# Designing a nanobody against a bacterial AraC family transcriptional regulator

Target, an AraC family transcriptional regulator: MEGSNTYRIREAIEQIIHHYDKPLRIEELAEVASMSVSSFHRNFKEVTAMSPLQFQKLLRLQEARRLLLSESADAADVAFRIGYERASQFSREYSRMFGSPPRADIKRLKENFHFE

Starting nanobody, numbered sequentially along the chain: QVQLQESGGGLVAAGGSLRLSCAASGNILIFYVLGWYRQAPGKERELVASITILDLTNYADSVKGRFTISRDNAKNTVYLAMASLKPEDTAVYYCAASTSRRSLLNTDNPKSYGYWGQGTQVTVSS

The two are predicted to dock like this:
């Protein structure tokens, strides 16, 4: 149904997408969704299959990969742009998620086709 | 500019299966959303399935349980596996993609997609 918990969770997702590079404020997201914090966590996981923090991390790291593929951006600069305080933390989390460090991953992905 | 090219369409008997492919001329990881739309004669283009860069999928109610969207990042290709096909599935199927982060919330709105293939015909005979 329109106006269901699914619709209200989408409002919180919009906030995360718009401000993905900023720290999450769970209480604010719950308010946007018109839910208690506990209800928000439960419903967010039902809709997205992940926690709000996991969702933001995935979004940040996919955005980083996209920026690295589309520009000759320095990995440390990309890390800071997407909200990491330390490039080393970015590199470790990137590797955990994608199986390779940023430099190696981008090299491999670029070798699979020609950019024209 | 990245180009999208569909293949795999054709004529198939009801109850049969087809697999559509959408090959991109560049890296599909630049797209926040990839999707399949279809348009039957005299009808509006409608979402069939979408997959986000976050691997979240969305399906039209009419195809849930029968169709599966997937992607192969190494081959820069998006697939639509179609099973238990019905005459109602007859349409031109289009591959679509968006580089807009906001499209993550509007995967079922064709105006959110800036990249479109030329389409491939799927015809399901009774």
């Amino acid at each position: 149904m329109e106006g269901s918990n699914t619709y209200r969770i989408r409002e919180a997702i919009e906030q995360i997408i718009h401000h993905y590079d900023k720290p999450l404020r769970i209480e604010e997201l719950a308010e946007v969704a018109s839910m208690s914090v506990s209800s928000f966590h439960r419903n967010f996981k039902e809709v997205t299959a992940m926690s709000p923090l996991q969702f933001q991390k995935l979004l940040r790291l996919q955005e980083a990969r996209r920026l690295l593929l589309s520009e000759s951006a320095d990995a440390a600069d990309v890390a800071f742009r997407i909200g990491y305080e330390r490039a080393s933390q970015f590199s470790r989390e990137y590797s955990r998620m994608f199986g390779s460090p940023p430099r190696a991953d981008i090299k491999r992905l670029k070798e699979n086709f020609h950019f024209e | 500019q990245v180009q999208l090219q569909e293949s795999g369409g054709g004529l198939v008997a009801a109850g049969g299966s087809l697999r559509l492919s959408c090959a991109a001329s560049g890296n599909i990881l630049i797209f926040y959303v990839l999707g399949w739309y279809r348009q039957a004669p005299g009808k509006e283009r409608e979402l069939v399935a979408s997959i986000t860069i976050l691997d979240l999928t969305n399906y039209a109610d009419s195809v849930k349980g029968r169709f599966t969207i997937s992607r192969d990042n190494a081959k820069n290709t998006v697939y639509l596996a179609m099973a238990s096909l019905k005459p109602e599935d007859t349409a031109v199927y289009y591959c679509a993609a968006s580089t807009s982060r906001r499209s993550l919330l509007n995967t079922d709105n064709p105006k959110s997609y800036g990249y479109w293939g030329q389409g491939t015909q799927v015809t399901v005979s009774s």

All structures and binding outcomes here are computational estimates, and none has been measured.

## The CDR loops along the target's helices

What does I53->L in the binder's CDR2 do? The predicted stability of the complex hardly changes, and the starting sequence remains the working design. Leucine rests against target Q62 as isoleucine does, although the backbone hydrogen bond to Q62 disappears, as does a salt bridge from binder R101 to target E63. The site appears to accept either of these similarly sized hydrophobic side chains.

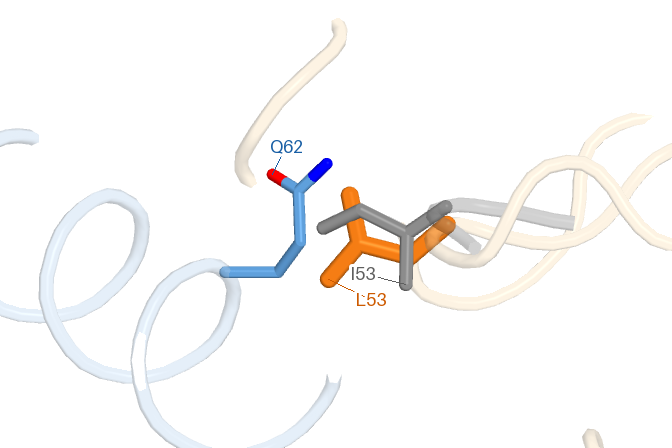
I53->L beside target Q62, with the old side chain in gray, the new one in orange and the target in blue. These views use one predicted model apiece and draw its polar contacts as dashes; some don't hold up in repeat predictions, and the text doesn't count them.

How does Y32->F in CDR1 fare? It is predicted to destabilize the complex and is dropped. Tyrosine lies against target R66 and hydrogen-bonds to target E63, whereas the phenylalanine design cannot be placed reliably. The edit removes only a hydroxyl, which suggests that the bond to E63 matters.

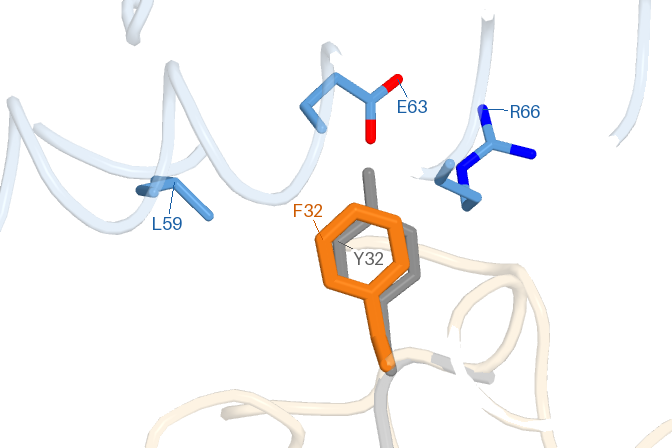
Y32->F with target L59, E63 and R66.

What follows from L105->S in CDR3? Predicted stability stays about level, and the working design keeps leucine. L105 lies across target I13, E14 and I17, with a backbone hydrogen bond to target R10. Serine retains only the E14 contact. A new hydrogen bond between binder Y32 and target R66 may offset the loss.

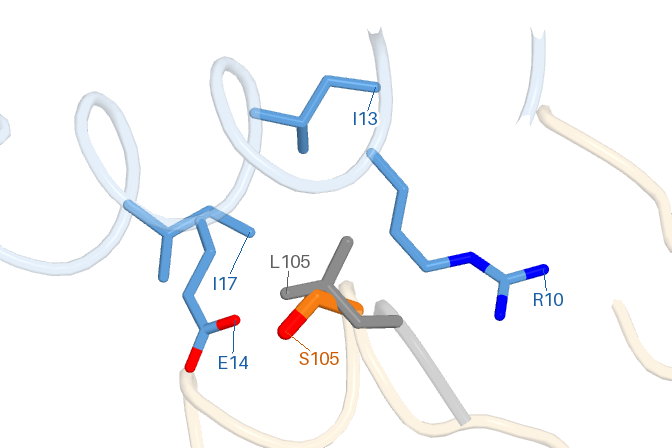
L105->S with target R10, I13, E14 and I17.

What happens when N27->W in CDR1 is paired with L104->V in CDR3? A large destabilization is predicted, so neither edit is kept. In the working design, N27 touches target L69 and L104 touches target I17. The new design has no dependable modelled position, so its contacts cannot show whether the bulky tryptophan, the shorter valine or both are responsible.

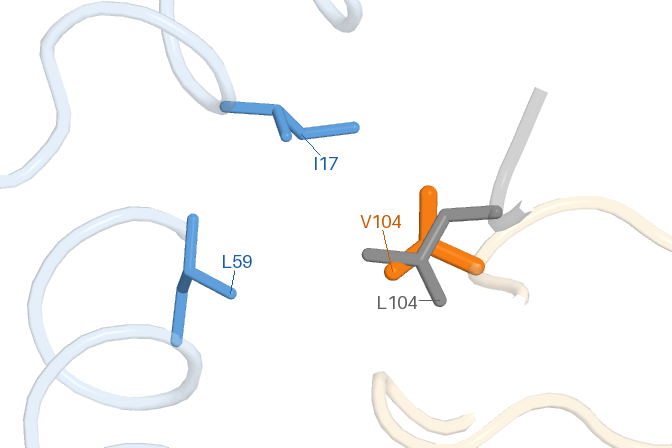
L104->V with target I17 and L59.

## CDR1, CDR2 and the target's C-terminal region

How does the complex respond to L29->E in CDR1 together with I53->L in CDR2? The pair is predicted to stabilize it, and this becomes the working design. L29 sits against target R65, L69 and L109. With glutamate there, the binder shifts, and E29 forms a salt bridge with target R108 and backbone hydrogen bonds with target Q62 and R65. Binder L53 meets target L58 as well as Q62, while binder N27 now reaches target L109 and N112.

Since I53->L alone makes little difference, E29 is the likelier source of the gain, plausibly because an acid suits this arginine-rich patch. L53 may still help in the shifted arrangement.

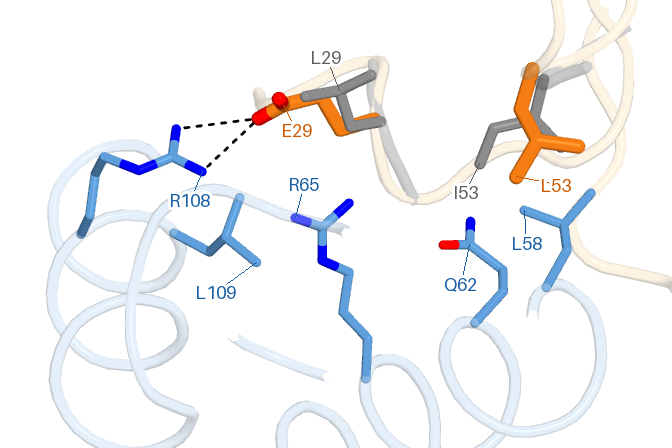
L29->E and I53->L with target L58, Q62, R65, R108 and L109, the old binder superimposed on the new pose.

What comes of N27->D in CDR1 with L56->I in CDR2? Together they are predicted to destabilize the complex severely, and both are discarded. N27 contacts target L109 and hydrogen-bonds to target N112, while L56 only grazes target T48 and A49. No trustworthy arrangement emerges after the edits, leaving the cause unresolved.

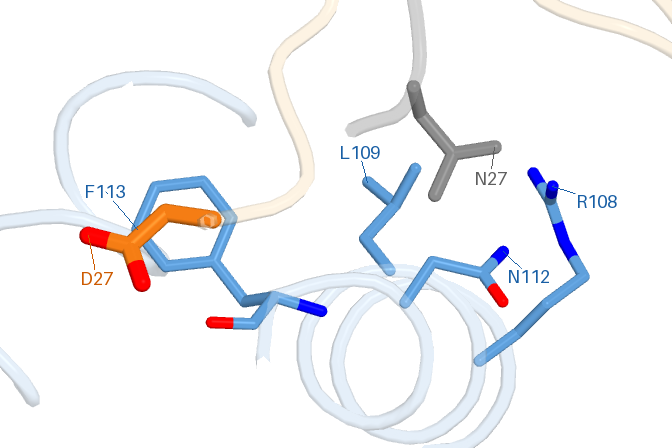
N27->D, overlaid on the earlier design's pose, with target R108, L109, N112 and F113.

And N27->R on its own? This edit is predicted to stabilize the complex greatly, and it enters the working design. Arginine gives up asparagine's hydrogen bond to target N112, but stretches along target R108, L109 and F113 and forms a salt bridge with target E111. The binder's framework residues Q3, Q5 and A23 also close around target F115.

A long side chain with a positive tip seems well suited here, offering both a surface for packing and a partner for E111. These gains apparently outweigh any repulsion from nearby target R108.

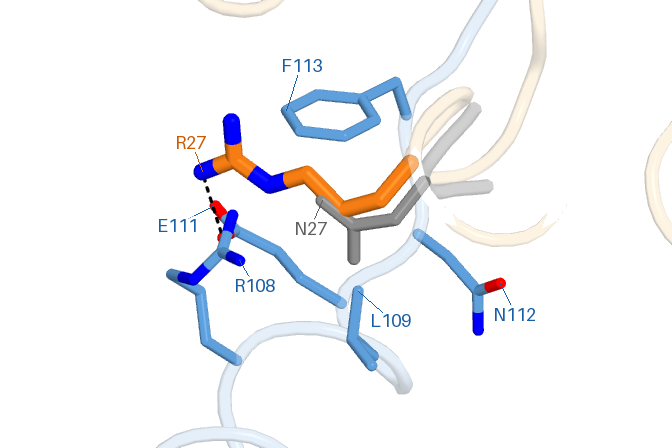
N27->R with target R108, L109, E111, N112 and F113.

## The central surface and the CDR3 contacts

What is the effect of L53->Y and L54->Y in CDR2? The prediction is a less stable complex, so both leucines stay. Y53 keeps the contacts with target L58 and Q62 and adds hydrogen bonds to the backbone of target L58 and L59. Y54 covers target M50, F55 and L58, just as leucine does.

These local contacts do not explain the decline. Farther away, binder Q3 loses target F115 and binder L105 no longer packs against target R10, so the larger rings may disturb how the whole binder sits.

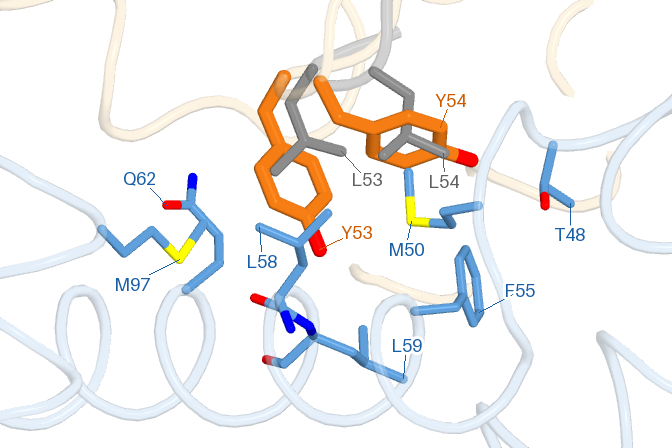
L53->Y and L54->Y with target residues including M50, F55, L58, L59 and Q62.

Where do R101->A and L105->V, both in CDR3, lead? They are predicted to destabilize the complex and are not carried forward. R101 lies against target I17 and Y20, hydrogen-bonds to the I17 backbone and forms a salt bridge with target E63. Alanine touches target I17 and L59 but makes neither polar link. V105 keeps target I13 and the backbone bond to target R10, and gains target V47 while losing E14 and I17.

The framework's Q3, Q5 and A23 also release target F115. A new salt bridge from binder R102 to target E14 evidently does not make up for these losses, which cannot be assigned to either edit alone.

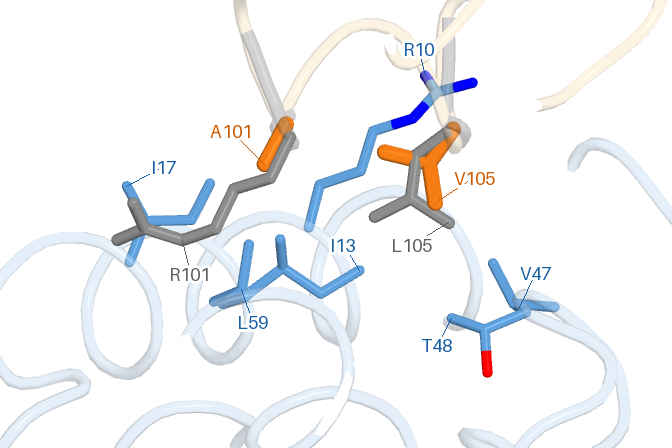
R101->A and L105->V with target R10, I13, I17, V47, T48 and L59, the old binder superimposed on the new pose.

How does a design with Y32->R in CDR1 and L53->F in CDR2 compare? Its complex is predicted to be far less stable, and the working design stands. Y32 and L53 both lean on target Q62, with Y32 also bonding to target E63 and L53 touching target L58. The edited binder cannot be positioned with confidence. Arginine might in principle pair with E63, but it would also bring positive charge near target R66, and its effect cannot be separated from that of the phenylalanine.

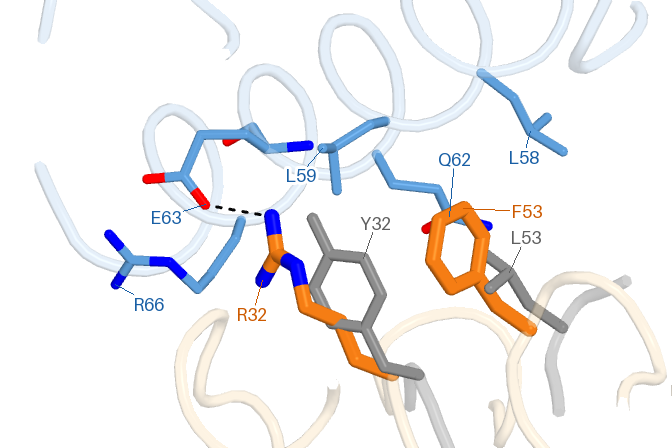
Y32->R and L53->F with target L58, L59, Q62, E63 and R66.

What about L56->K in CDR2 combined with R101->G in CDR3? Strong destabilization is predicted, and the pair is set aside. Binder position 56 trades target T48 for A49. Glycine merely brushes target I17 and L59, without arginine's hydrogen bond or salt bridge. Again binder R102 pairs with target E14, and again Q3, Q5 and A23 leave target F115. Both designs lacking R101 lose ground in a similar way, which suggests that this arginine matters, although neither isolates it.

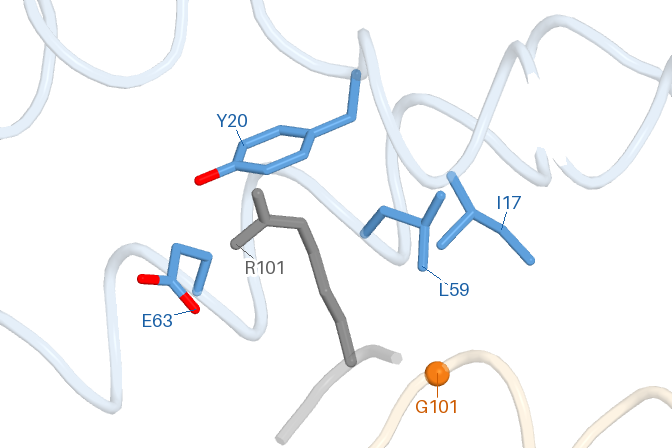
R101->G with target I17, Y20, L59 and E63.

What does L54->Q in CDR2 change? It leaves predicted stability essentially where it is, and leucine is retained. Glutamine still reaches target M50 and L58, though it loses F55, and binder L105 loses its packing against target R10. Position 54 thus seems able to take a polar side chain of roughly leucine's size despite its hydrophobic neighbors.

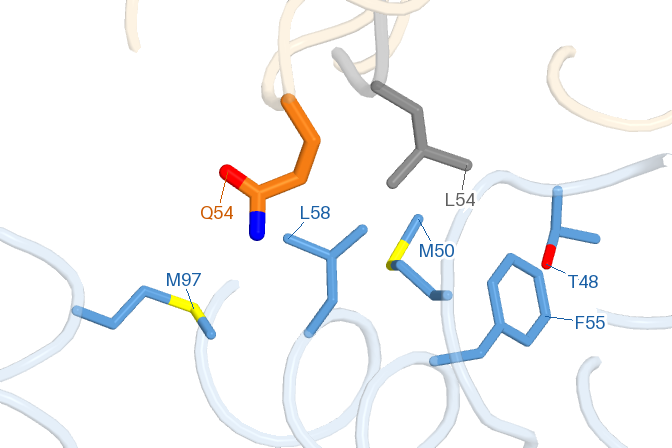
L54->Q with target T48, M50, F55, L58 and M97.

How do L104->F and L105->E in CDR3 turn out? They are predicted to destabilize the complex sharply, and neither is adopted. L104 only skims target I17, F55 and L59, while L105 nestles among target R10, I13, E14 and I17. The new design yields no reliable structure of the complex. An acid beside E14 and the isoleucines could be unfavorable where small, neutral serine is tolerated, but crowding by the phenylalanine is also possible.

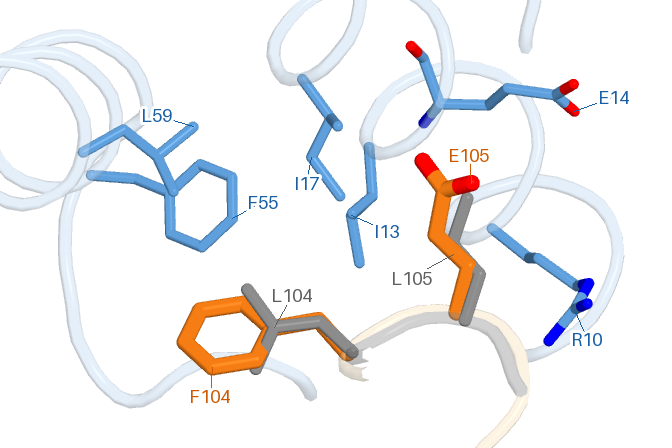
L104->F and L105->E, overlaid on the earlier design's pose, with target R10, I13, E14, I17, F55 and L59.

What results from R102->H in CDR3? A more stable complex is predicted, and histidine joins the working design. Arginine at this stage makes only glancing contact with target I17 and H18, whereas histidine settles against both. Its compact ring probably fits this stretch of helix better than a long, flexible, charged chain.

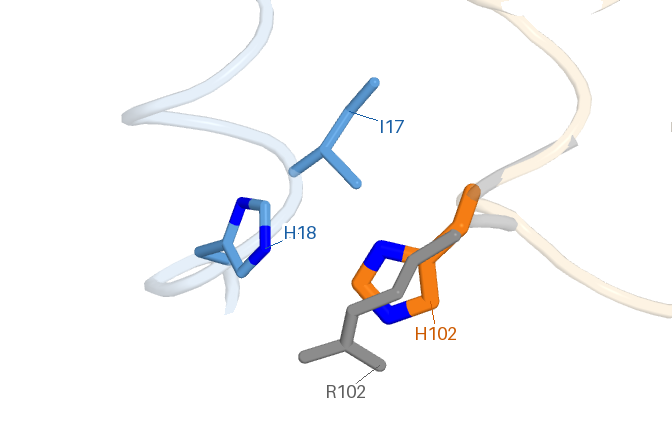
R102->H with target I17 and H18.

## Around target F113 and Q62

How does G26->R in CDR1 affect the complex? It is predicted to destabilize it, so glycine stays. Neither residue makes much contact: glycine lies at the edge of target E111 and F113, and arginine at the edge of target L69, S70 and F113.

The larger changes are next door. Binder R27 moves away from target R108 and gains contacts with target L69, L109 and N112, while binder S25 loses its backbone-to-backbone hydrogen bond with target F113. Glycine's flexibility may permit the loop shape that this bond needs.

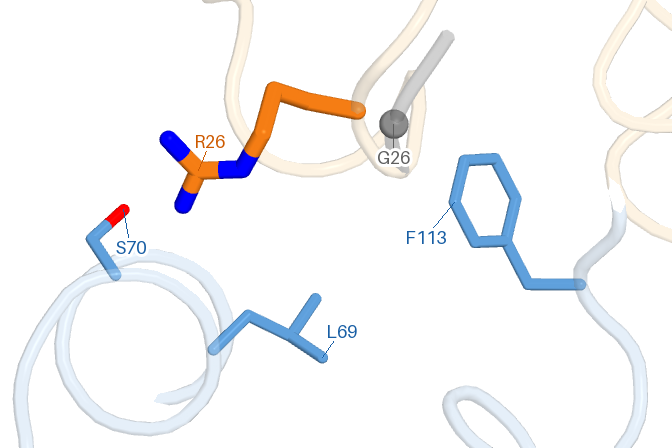
G26->R with target L69, S70 and F113, the old binder superimposed on the new pose.

What happens with L53->D in CDR2? Predicted stability falls steeply, and the edit is rejected. Leucine fits against target L58 and Q62, while the aspartate design has no credible placement. A likely reason is that a short, charged side chain gives up hydrophobic contact and is costly to bury beside L58.

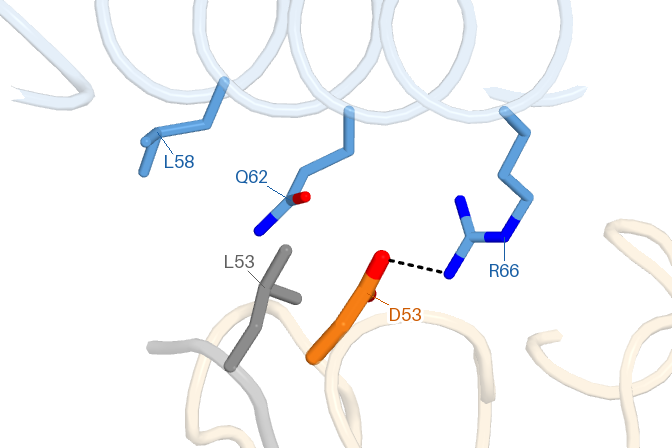
L53->D with target L58, Q62 and R66.

What does Y32->N in CDR1 bring? It is predicted to destabilize the complex greatly, and tyrosine remains. Asparagine hydrogen-bonds to target Q62, but lacks tyrosine's packing against Q62 and its bond to target E63. Binder R101 also stops packing against E63, and binder L56 leaves target T48, although binder I30 gains target L69 and L109. Taken with the phenylalanine result, this suggests that position 32 needs both the ring's reach and the hydroxyl at its tip.

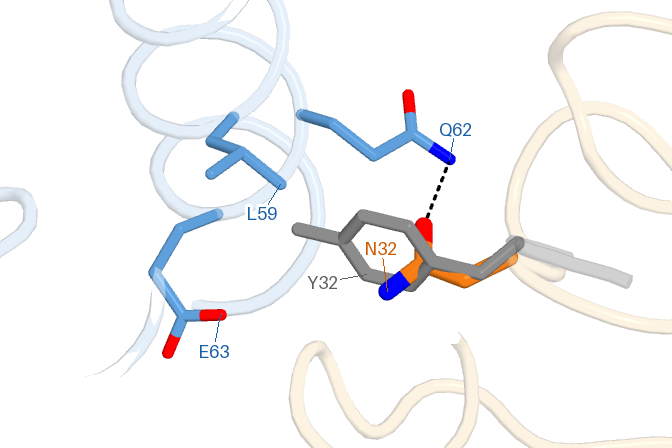
Y32->N with target L59, Q62 and E63.

## The interface as a whole

The best design overall carries N27->R, L29->E, I53->L and R102->H. It is predicted to form a far more stable complex than the starting nanobody, and its interface is modelled with confidence.

Its sequence: QVQLQESGGGLVAAGGSLRLSCAASGRIEIFYVLGWYRQAPGKERELVASITLLDLTNYADSVKGRFTISRDNAKNTVYLAMASLKPEDTAVYYCAASTSRHSLLNTDNPKSYGYWGQGTQVTVSS

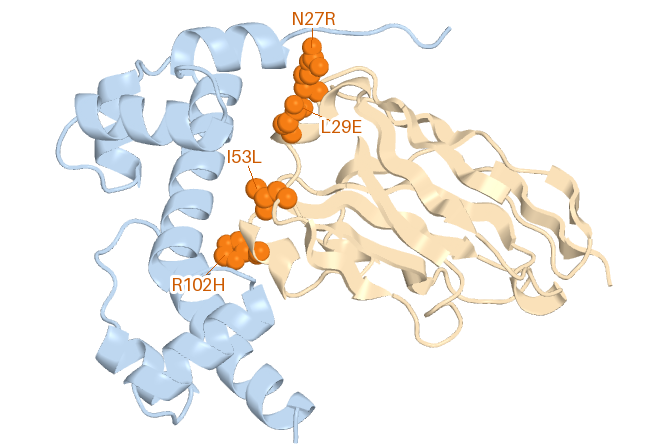
The whole final complex, with the target in pale blue, the binder in pale orange and the side chains that differ from the start as orange spheres.

At the target's C-terminal region, the predictions favor complementary charges in CDR1: arginine at binder position 27 for target E111 and, on less direct evidence, glutamate at 29 for target R108. They also favor glycine at 26, with the neighboring S25 backbone bonded to target F113 and the framework gathered around target F115.

In the center, they favor tyrosine at binder position 32 to reach target E63, and a medium-sized aliphatic residue at 53 against target L58 and Q62. Position 54 accepts leucine or glutamine. In CDR3, they favor histidine at 102 against target I17 and H18, and probably arginine at 101 to link target I17 and E63. Leucine at 105 covers the target's N-terminal helix, though serine does about as well in the starting design.

The single edits to avoid, by these predictions, are phenylalanine or asparagine at binder position 32, aspartate at 53 and arginine at 26. Aromatic rings at 27, 53, 54 or 104, acids at 27 or 105, arginine at 32, valine at 104, isoleucine or lysine at 56 and small residues at 101 also call for caution, though the evidence against each comes only from paired edits.